Engineer: The starting design is a 67-residue minibinder against cobalt-precorrin-5A hydrolase from Burkholderiaceae.

Target sequence: MSTWVIGIGCRRGVSVEQIHAAVSAALGTRPLASTRALASIDSKKDETALLEFAARHGLPLQFFSKQRIAQVETNVSERVQALLGIDGVCEPCALLASRNGRIIVPKRVTDGVTVAIAEDDLR

Starting binder: MSEAEKSLYEDFEYFEKNAKDMSPKTRKAWIEYLEKQLENGKFFNFSKREKKKFLKKLKKLLKKIKK

The two are predicted to dock like this:
Amino acid sequence: MSTWVIGIGCRRGVSVEQIHAAVSAALGTRPLASTRALASIDSKKDETALLEFAARHGLPLQFFSKQRIAQVETNVSERVQALLGIDGVCEPCALLASRNGRIIVPKRVTDGVTVAIAEDDLR
Amino acid sequence: MSEAEKSLYEDFEYFEKNAKDMSPKTRKAWIEYLEKQLENGKFFNFSKREKKKFLKKLKKLLKKIKK
């Protein structure tokens, strides 16, 4: 059975419904129930919608420092990601949380929320 | 200890350190999140004793914060 981790970035003040919609879009036919953890940057520890989403679904949240996120290489322009703000965290957070380190759904943006999914099972 | 278990310990420590500086809305969201992780956490392997211990600490902390 496949499991994955979901990396999330978002604007400040998004709703739990916006997070749910973005996560659902990225999952497609993948069931949310197979998710091991959500991951984001530690500055999102005060984002109530993210906490509410995690609580509603019984999902652990993993937070990573800006320094750890910056150490993860991405093939996307770092200058463009820095200008957008929310695009720079979801893939590295998913990779940092993942036990096997592979992106299976690359960054997707929906209504101020960014989502990426990394495979979490063994090959 | 799994990464999820480490994360929960870190989350509890973060909340314990910062809860009094949080807005009421943020504090409530954290409390609900932590309670759900102890009750229904999908990937946590806490024993019943460990869950009771964390719940007791959380209740103590909530009393301090409501002042």

How does it sit?

Analyst: All structures and binding effects here are computed predictions, not laboratory measurements. The binder's second helix lays Ala29, Trp30 and Tyr33 against target Leu51. Ser7, in its first helix, and Tyr33 hydrogen-bond to the backbone of target strand residue Leu61. In a binder loop, Phe43 meets target Thr35 and Arg36, and Phe44 meets target Pro60.

Engineer: The first trial is S7T and K25M. Ser7 bonds to target Leu61, and Lys25 rests on target Thr48. How does the variant fare?

Analyst: It is predicted to fare far worse, so the start remains the working design. No reliable binding pose emerges to show which mutation is responsible.

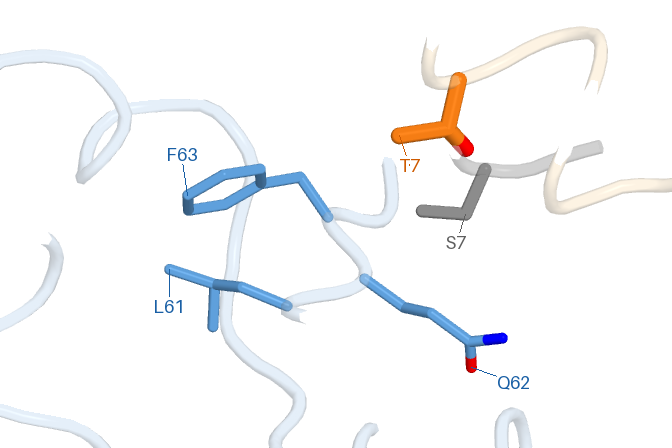
S7T near target Leu61, Gln62 and Phe63, with the old side chain gray, the new one orange and target residues blue. In every panel, a dashed line is a polar contact in that particular model; some don't hold up in repeat predictions, and the text doesn't count them.

Engineer: Y14K and T26R replace residues touching target Lys45 and Asp46, respectively. Do they sacrifice binding strength?

Analyst: Yes, predicted strength drops sharply, with no dependable pose. Added positive charge near target Lys45 may be unfavorable.

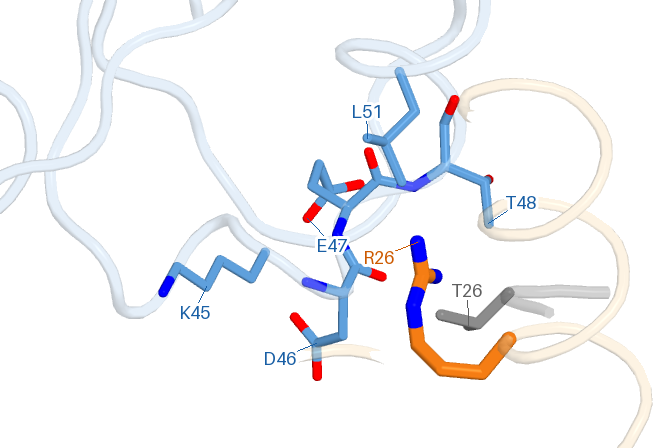
T26R, overlaid on the earlier pose, near target Lys45, Asp46 and Thr48.

Engineer: K25L changes the lysine on target Thr48, and G41L a loop glycine grazing target Gly58. Do they strengthen binding?

Analyst: No, predicted binding gets much weaker, and the placement is uncertain. Leucine might restrict a loop that needs glycine's flexibility, though either mutation could be responsible.

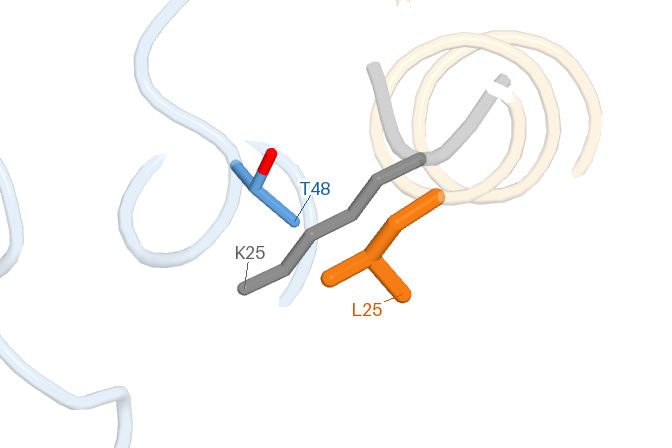
K25L beside target Thr48.

Engineer: Next come W30Y, K36E, Q37L and F43M. Trp30 touches target Lys45, Leu51 and Phe63, and Lys36 target Ala55. Gln37 bonds to the target's Leu59 backbone, and Phe43 meets its Thr35 and Arg36. Would these help or hurt?

Analyst: They are predicted to hurt badly. Without a credible pose, contacts cannot explain the loss.

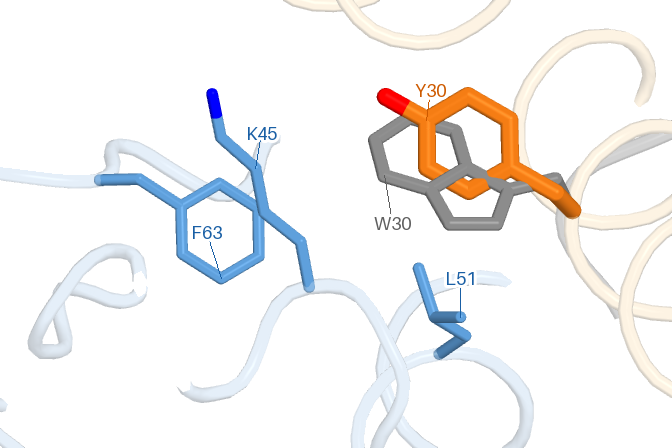
W30Y, overlaid on the earlier pose, near target Lys45, Leu51 and Phe63.

Engineer: How do A4G, E32R, N40E and F43V fare? Ala4 has no stable contact, Glu32 and Asn40 skim target Ala55 and Gly58, and Phe43 lies against target Thr35 and Arg36.

Analyst: About equally in the prediction, so the working design stays. Arg32 settles against target Ala55, while Gly4, Glu40 and Val43 make no lasting contact. Phe43's packing may be dispensable here, or offset by Arg32.

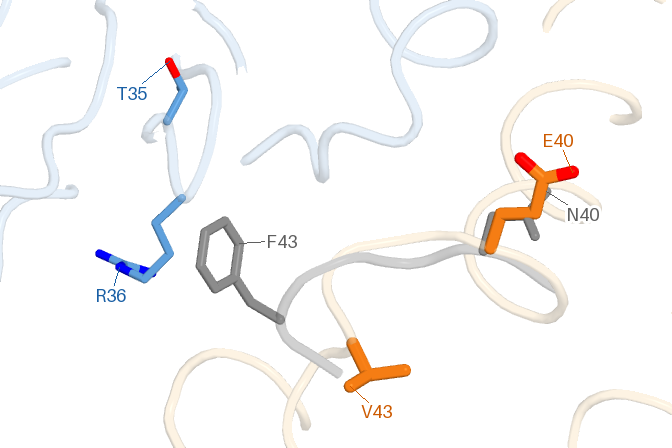
F43V and N40E with target Thr35 and Arg36.

Engineer: Do Y33F and Q37F sacrifice strength? Tyr33 covers target Leu51, Ala54, Pro60 and Leu61, and both old residues bond to the target's backbone.

Analyst: Yes, predicted strength falls. Phe33 keeps only target Ala54 and Leu61, and Phe37 meets target Pro60. Both hydrogen bonds vanish, while binder Phe43 loses target Thr35 and binder Phe44 loses target Pro60. The new ring at position 37 may displace the loop.

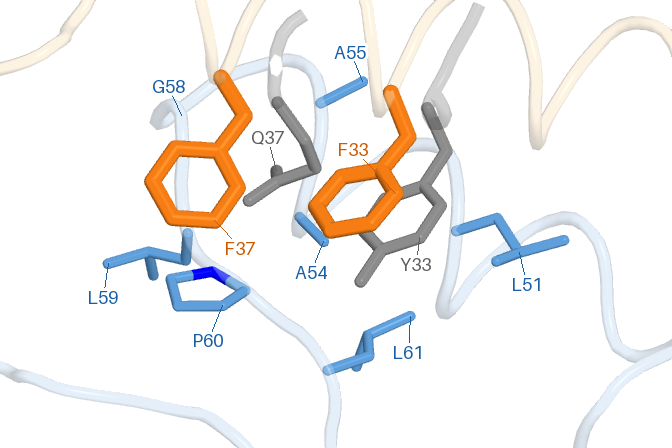
Y33F and Q37F near target Leu51, Ala54, Pro60 and Leu61.

Engineer: Do K25S, W30Y, Y33L and F44I strengthen binding? Lys25 touches target Thr48, Trp30 and Tyr33 share target Leu51, and Phe44 meets target Pro60.

Analyst: No, modelled binding is far weaker, with no settled pose. Shrinking several aromatic side chains together plausibly removes too much packing.

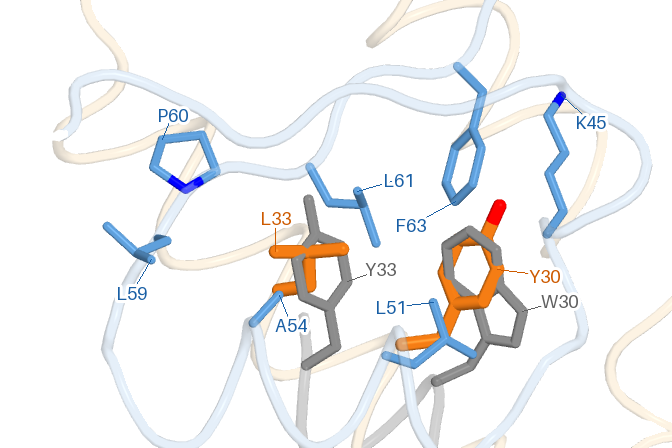
Y33L and W30Y near target Lys45, Leu51, Leu61 and Phe63.

Engineer: Would K36L and Q37I help or hurt? Lys36 leans on target Ala55, and Gln37 bonds to target Leu59.

Analyst: Hurt, severely, according to the prediction. The binder has no clear placement, leaving the cause unresolved.

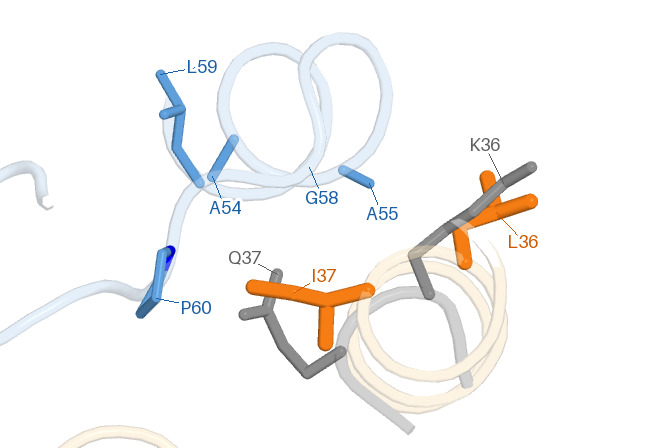
Q37I and K36L near target Ala55, Leu59 and Pro60.

Engineer: How do S7A, F15L, T26I and W30I fare? Ser7 bonds to target Leu61, Phe15 has no regular partner, Thr26 touches target Asp46, and Trp30 spans target Lys45, Leu51 and Phe63.

Analyst: Far worse, as computed, with no trustworthy pose. Isoleucine at position 30 offers neither a ring nor a side-chain hydrogen bond, which may contribute.

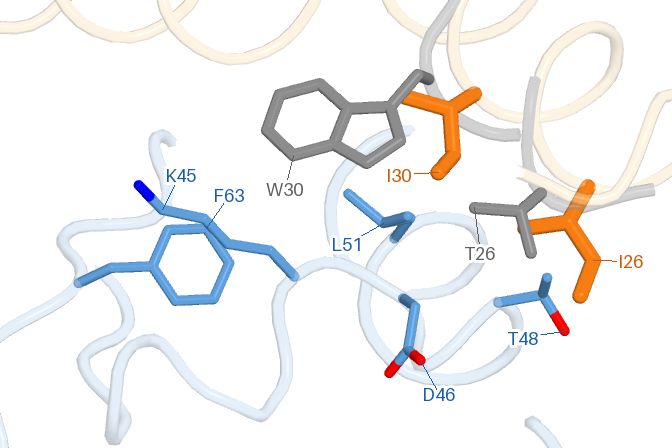
W30I and T26I, overlaid on the earlier pose, near target Lys45, Asp46 and Leu51.

Engineer: Do A29G and K42H cost binding strength? Ala29 sits against target Thr48 and Leu51, and loop residue Lys42 brushes target Ala33 and Gly58.

Analyst: Yes, a large loss is predicted, and the pose is uncertain. Glycine removes a packing methyl and tends to loosen helices, though K42H could also matter.

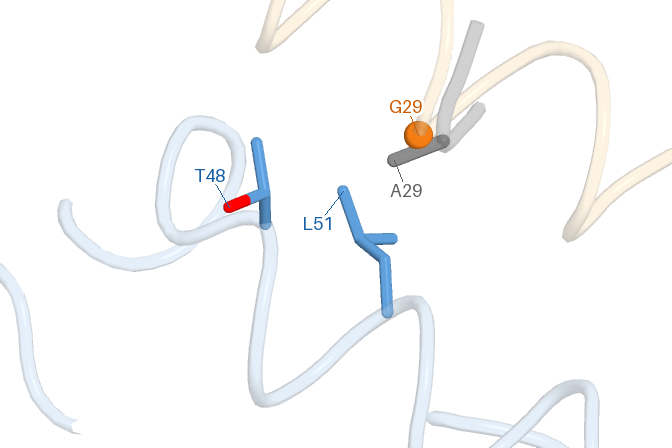
A29G, overlaid on the earlier pose, near target Thr48 and Leu51.

Engineer: Do D11E, A29V, N40R and F43Y strengthen binding? Asp11 grazes target Leu61 and Phe63, and Asn40 target Gly58. Ala29 meets target Thr48 and Leu51, and Phe43 target Thr35 and Arg36.

Analyst: No, expected binding is much weaker, with no convincing pose. One possibility is that valine crowds a space suited to alanine.

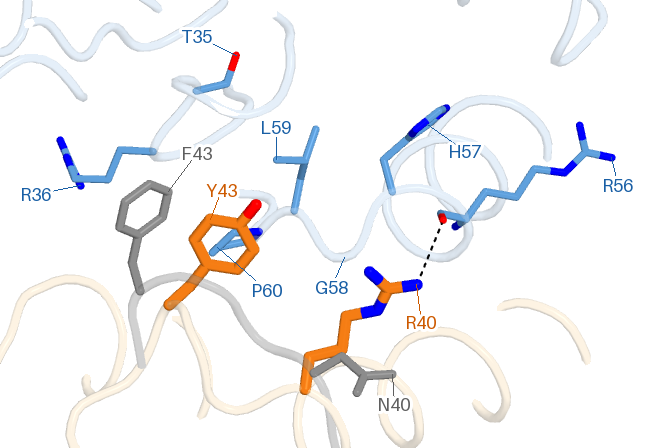
N40R and F43Y near target Thr35, Arg36 and Gly58.

Engineer: Would D11N and W30Y help or hurt? Asp11, in the first helix, only skims target Leu61 and Phe63. Trp30 bonds to the target's Lys45 backbone and touches its Lys45, Leu51 and Phe63.

Analyst: They are predicted to help, and this becomes the working design. Asn11 bonds to the target's Leu61 backbone and contacts its Phe63. Tyr30 keeps the tryptophan's contacts except target Phe63. Binder Thr26 gains a hydrogen bond to target Thr48, while Ser7 loses its bond and Phe43 loses target Thr35. Unlike aspartate, asparagine can donate a hydrogen bond, which may suit this strand, but neither mutation is tested alone.

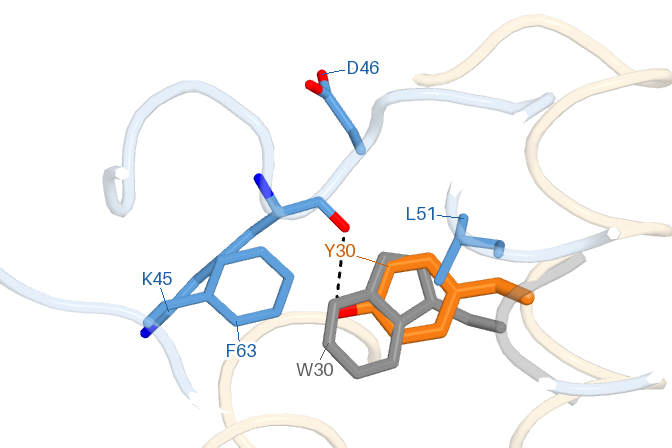
W30Y near target Lys45, Asp46, Leu51 and Phe63.

Engineer: How do S7E, E32V, Y33F and Q37K fare against that design? Ser7 now touches target Gln62, Glu32 grazes target Ala55, Tyr33 covers target Leu51, Ala54 and Leu61, and Gln37 bonds to target Leu59.

Analyst: The prediction is far worse, without a reliable pose. New charges beside the target's strand may be hard to accommodate.

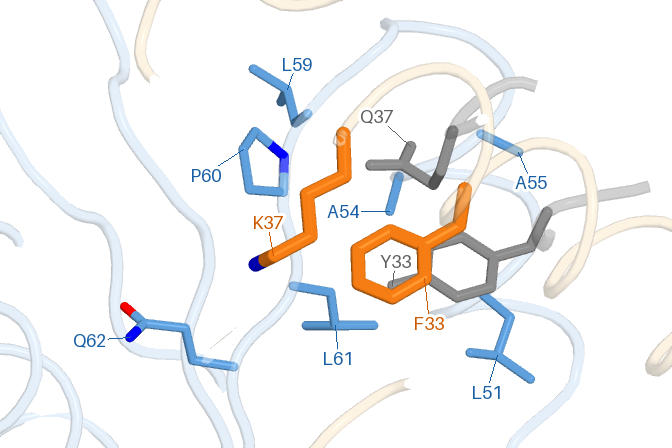
Y33F and Q37K near target Leu51, Leu59 and Leu61.

Engineer: Do T26V and Q37A sacrifice strength? Thr26 touches target Asp46 and bonds to target Thr48, while Gln37 bonds to target Leu59.

Analyst: Yes, computed strength declines. Val26 touches both of threonine's partners without the hydrogen bond, and Ala37 has no stable contact. Binder Tyr33 gains target Ala55, but binder Asn40 loses a bond to the target's Gly58 backbone. The missing hydroxyl and the shorter reach at position 37 may both count.

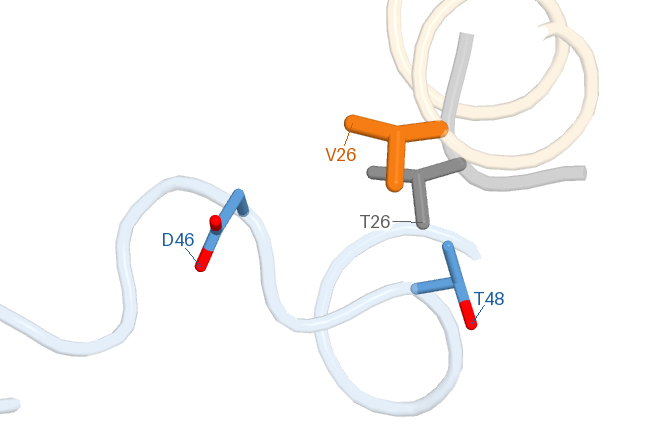
T26V beside target Asp46 and Thr48.

Engineer: Do A4L, Y33Q, K42I and F43N strengthen binding? Ala4 now meets target Pro60, and Tyr33 covers target Leu51, Ala54 and Leu61. Lys42 bonds to the target's Ala33 backbone, and Phe43 touches its Arg36 and Pro60.

Analyst: No, predicted binding weakens greatly, and no clear pose forms. Polar amides probably replace the rings poorly on this largely nonpolar surface.

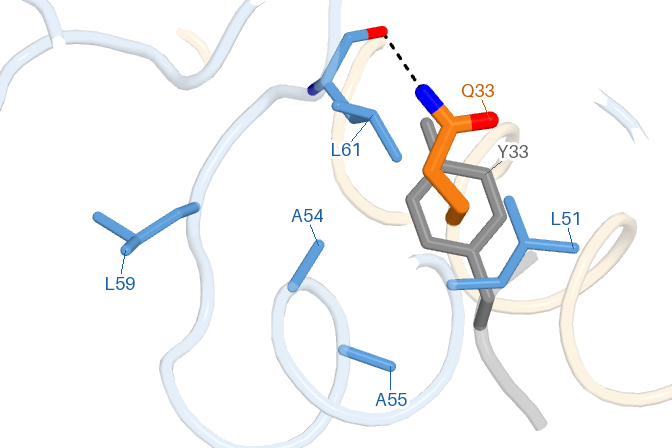
Y33Q near target Leu51, Ala54 and Leu61.

Engineer: Would A4E, E5Q, S7A and Q37V help or hurt? Ala4 touches target Pro60, Glu5 has no regular partner, Ser7 meets target Gln62, and Gln37 bonds to target Leu59.

Analyst: They help in the prediction, and all four enter the working design. Glu4 forms salt bridges with target Arg36 and Arg99 and lies against target Arg36 and Pro60. Gln5 stays unengaged, Ala7 keeps target Gln62, and Val37 fits against target Gly58, Leu59 and Pro60.

Elsewhere in the binder, Tyr33 gains target Pro60, and Phe43 gains target Thr3 and Ser34. Asn11 and Tyr30 stop packing against target Phe63 and Lys45, respectively, and Asn40 loses its bond to target Gly58. Charge pairing and compact packing plausibly outweigh those losses, though the credit cannot be divided.

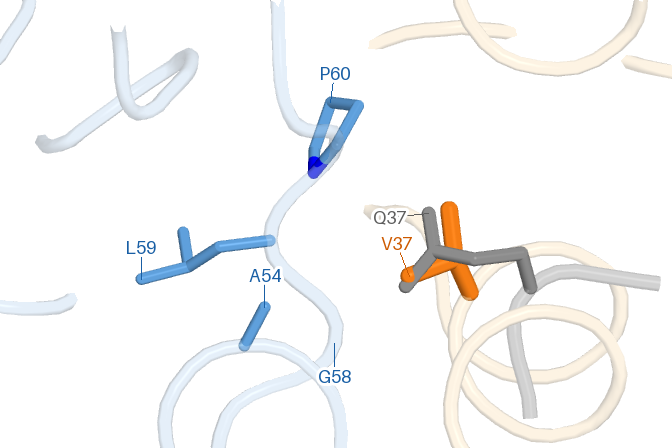
Q37V near target Ala54, Gly58, Leu59 and Pro60.

Engineer: How do A7L, Y14R, A29M and F43Y fare? Ala7 touches target Gln62, Tyr14 target Lys45 and Asp46, and Ala29 target Leu51. Phe43 spans target Thr3 and Ser34 through Arg36.

Analyst: Far worse, as modelled, with no dependable placement. Larger side chains at the alanine positions may push the helices off the target.

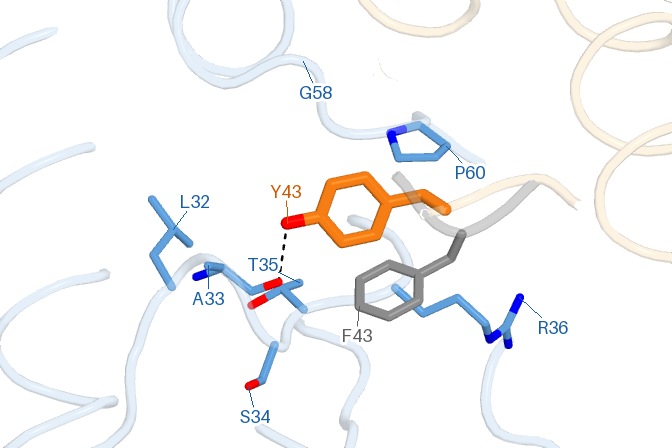
F43Y near target Ser34, Thr35, Arg36 and Pro60.

Engineer: Do Y30K, K36N, V37M and F43Y sacrifice strength? Tyr30 meets target Leu51, Lys36 target Ala55, Val37 target Gly58 through Pro60, and Phe43 target Thr3 and Ser34 through Arg36.

Analyst: Yes, the predicted loss is large, and the working design stays. The pose is unresolved, but lysine may be a poor partner for target Leu51.

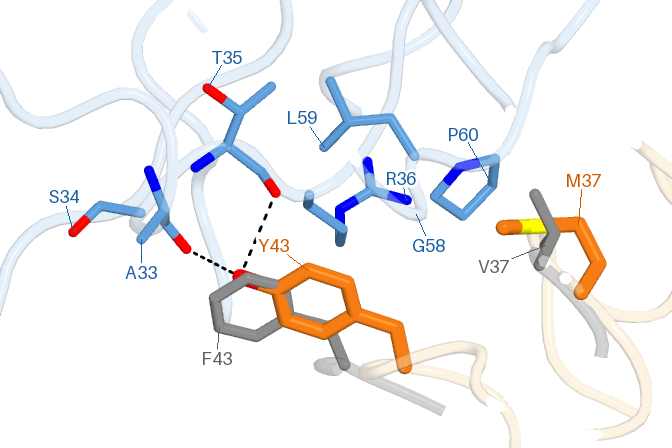
F43Y and V37M near target Ser34, Arg36, Leu59 and Pro60.

Engineer: Which design comes out best overall?

Analyst: The one carrying A4E, E5Q, S7A, D11N, W30Y and Q37V. It is predicted to bind far better than the start, with a confidently modelled interface.

Final binder: MSEEQKALYENFEYFEKNAKDMSPKTRKAYIEYLEKVLENGKFFNFSKREKKKFLKKLKKLLKKIKK

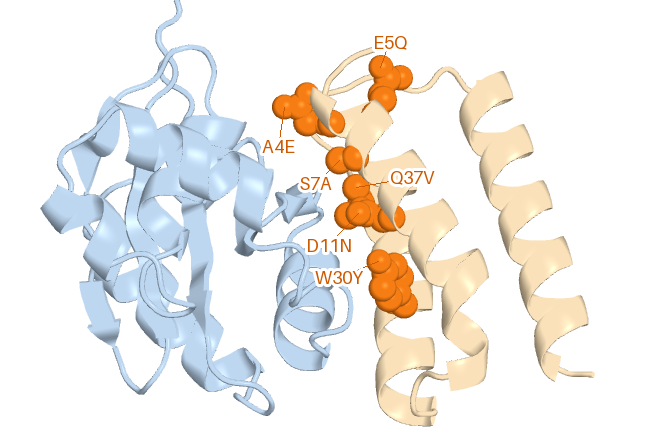
The final complex, with the target pale blue, the binder pale orange and side chains that differ from the start as orange spheres.

Engineer: What does this target want from a binder?

Analyst: The predictions favor a small Ala29 and aromatic Tyr30 and Tyr33 over target Leu51, with compact Val37 and aromatic Phe44 on target Pro60. Around that center, they favor acidic Glu4 near target Arg36 and Arg99, an Asn11 amide for the target's Leu61 backbone, and a Thr26 hydroxyl for target Thr48. Binder Phe43 covers the target's Ser34 through Arg36, although one earlier variant tolerates valine there.

They disfavor variants that replace binder Tyr33, Thr26, Lys25 or Lys36, resize Ala29, or put positive charge at positions 14 or 30. Every trial combines mutations, so these preferences are inferences, and context matters: W30Y and S7A each appear in both a large predicted loss and a gain.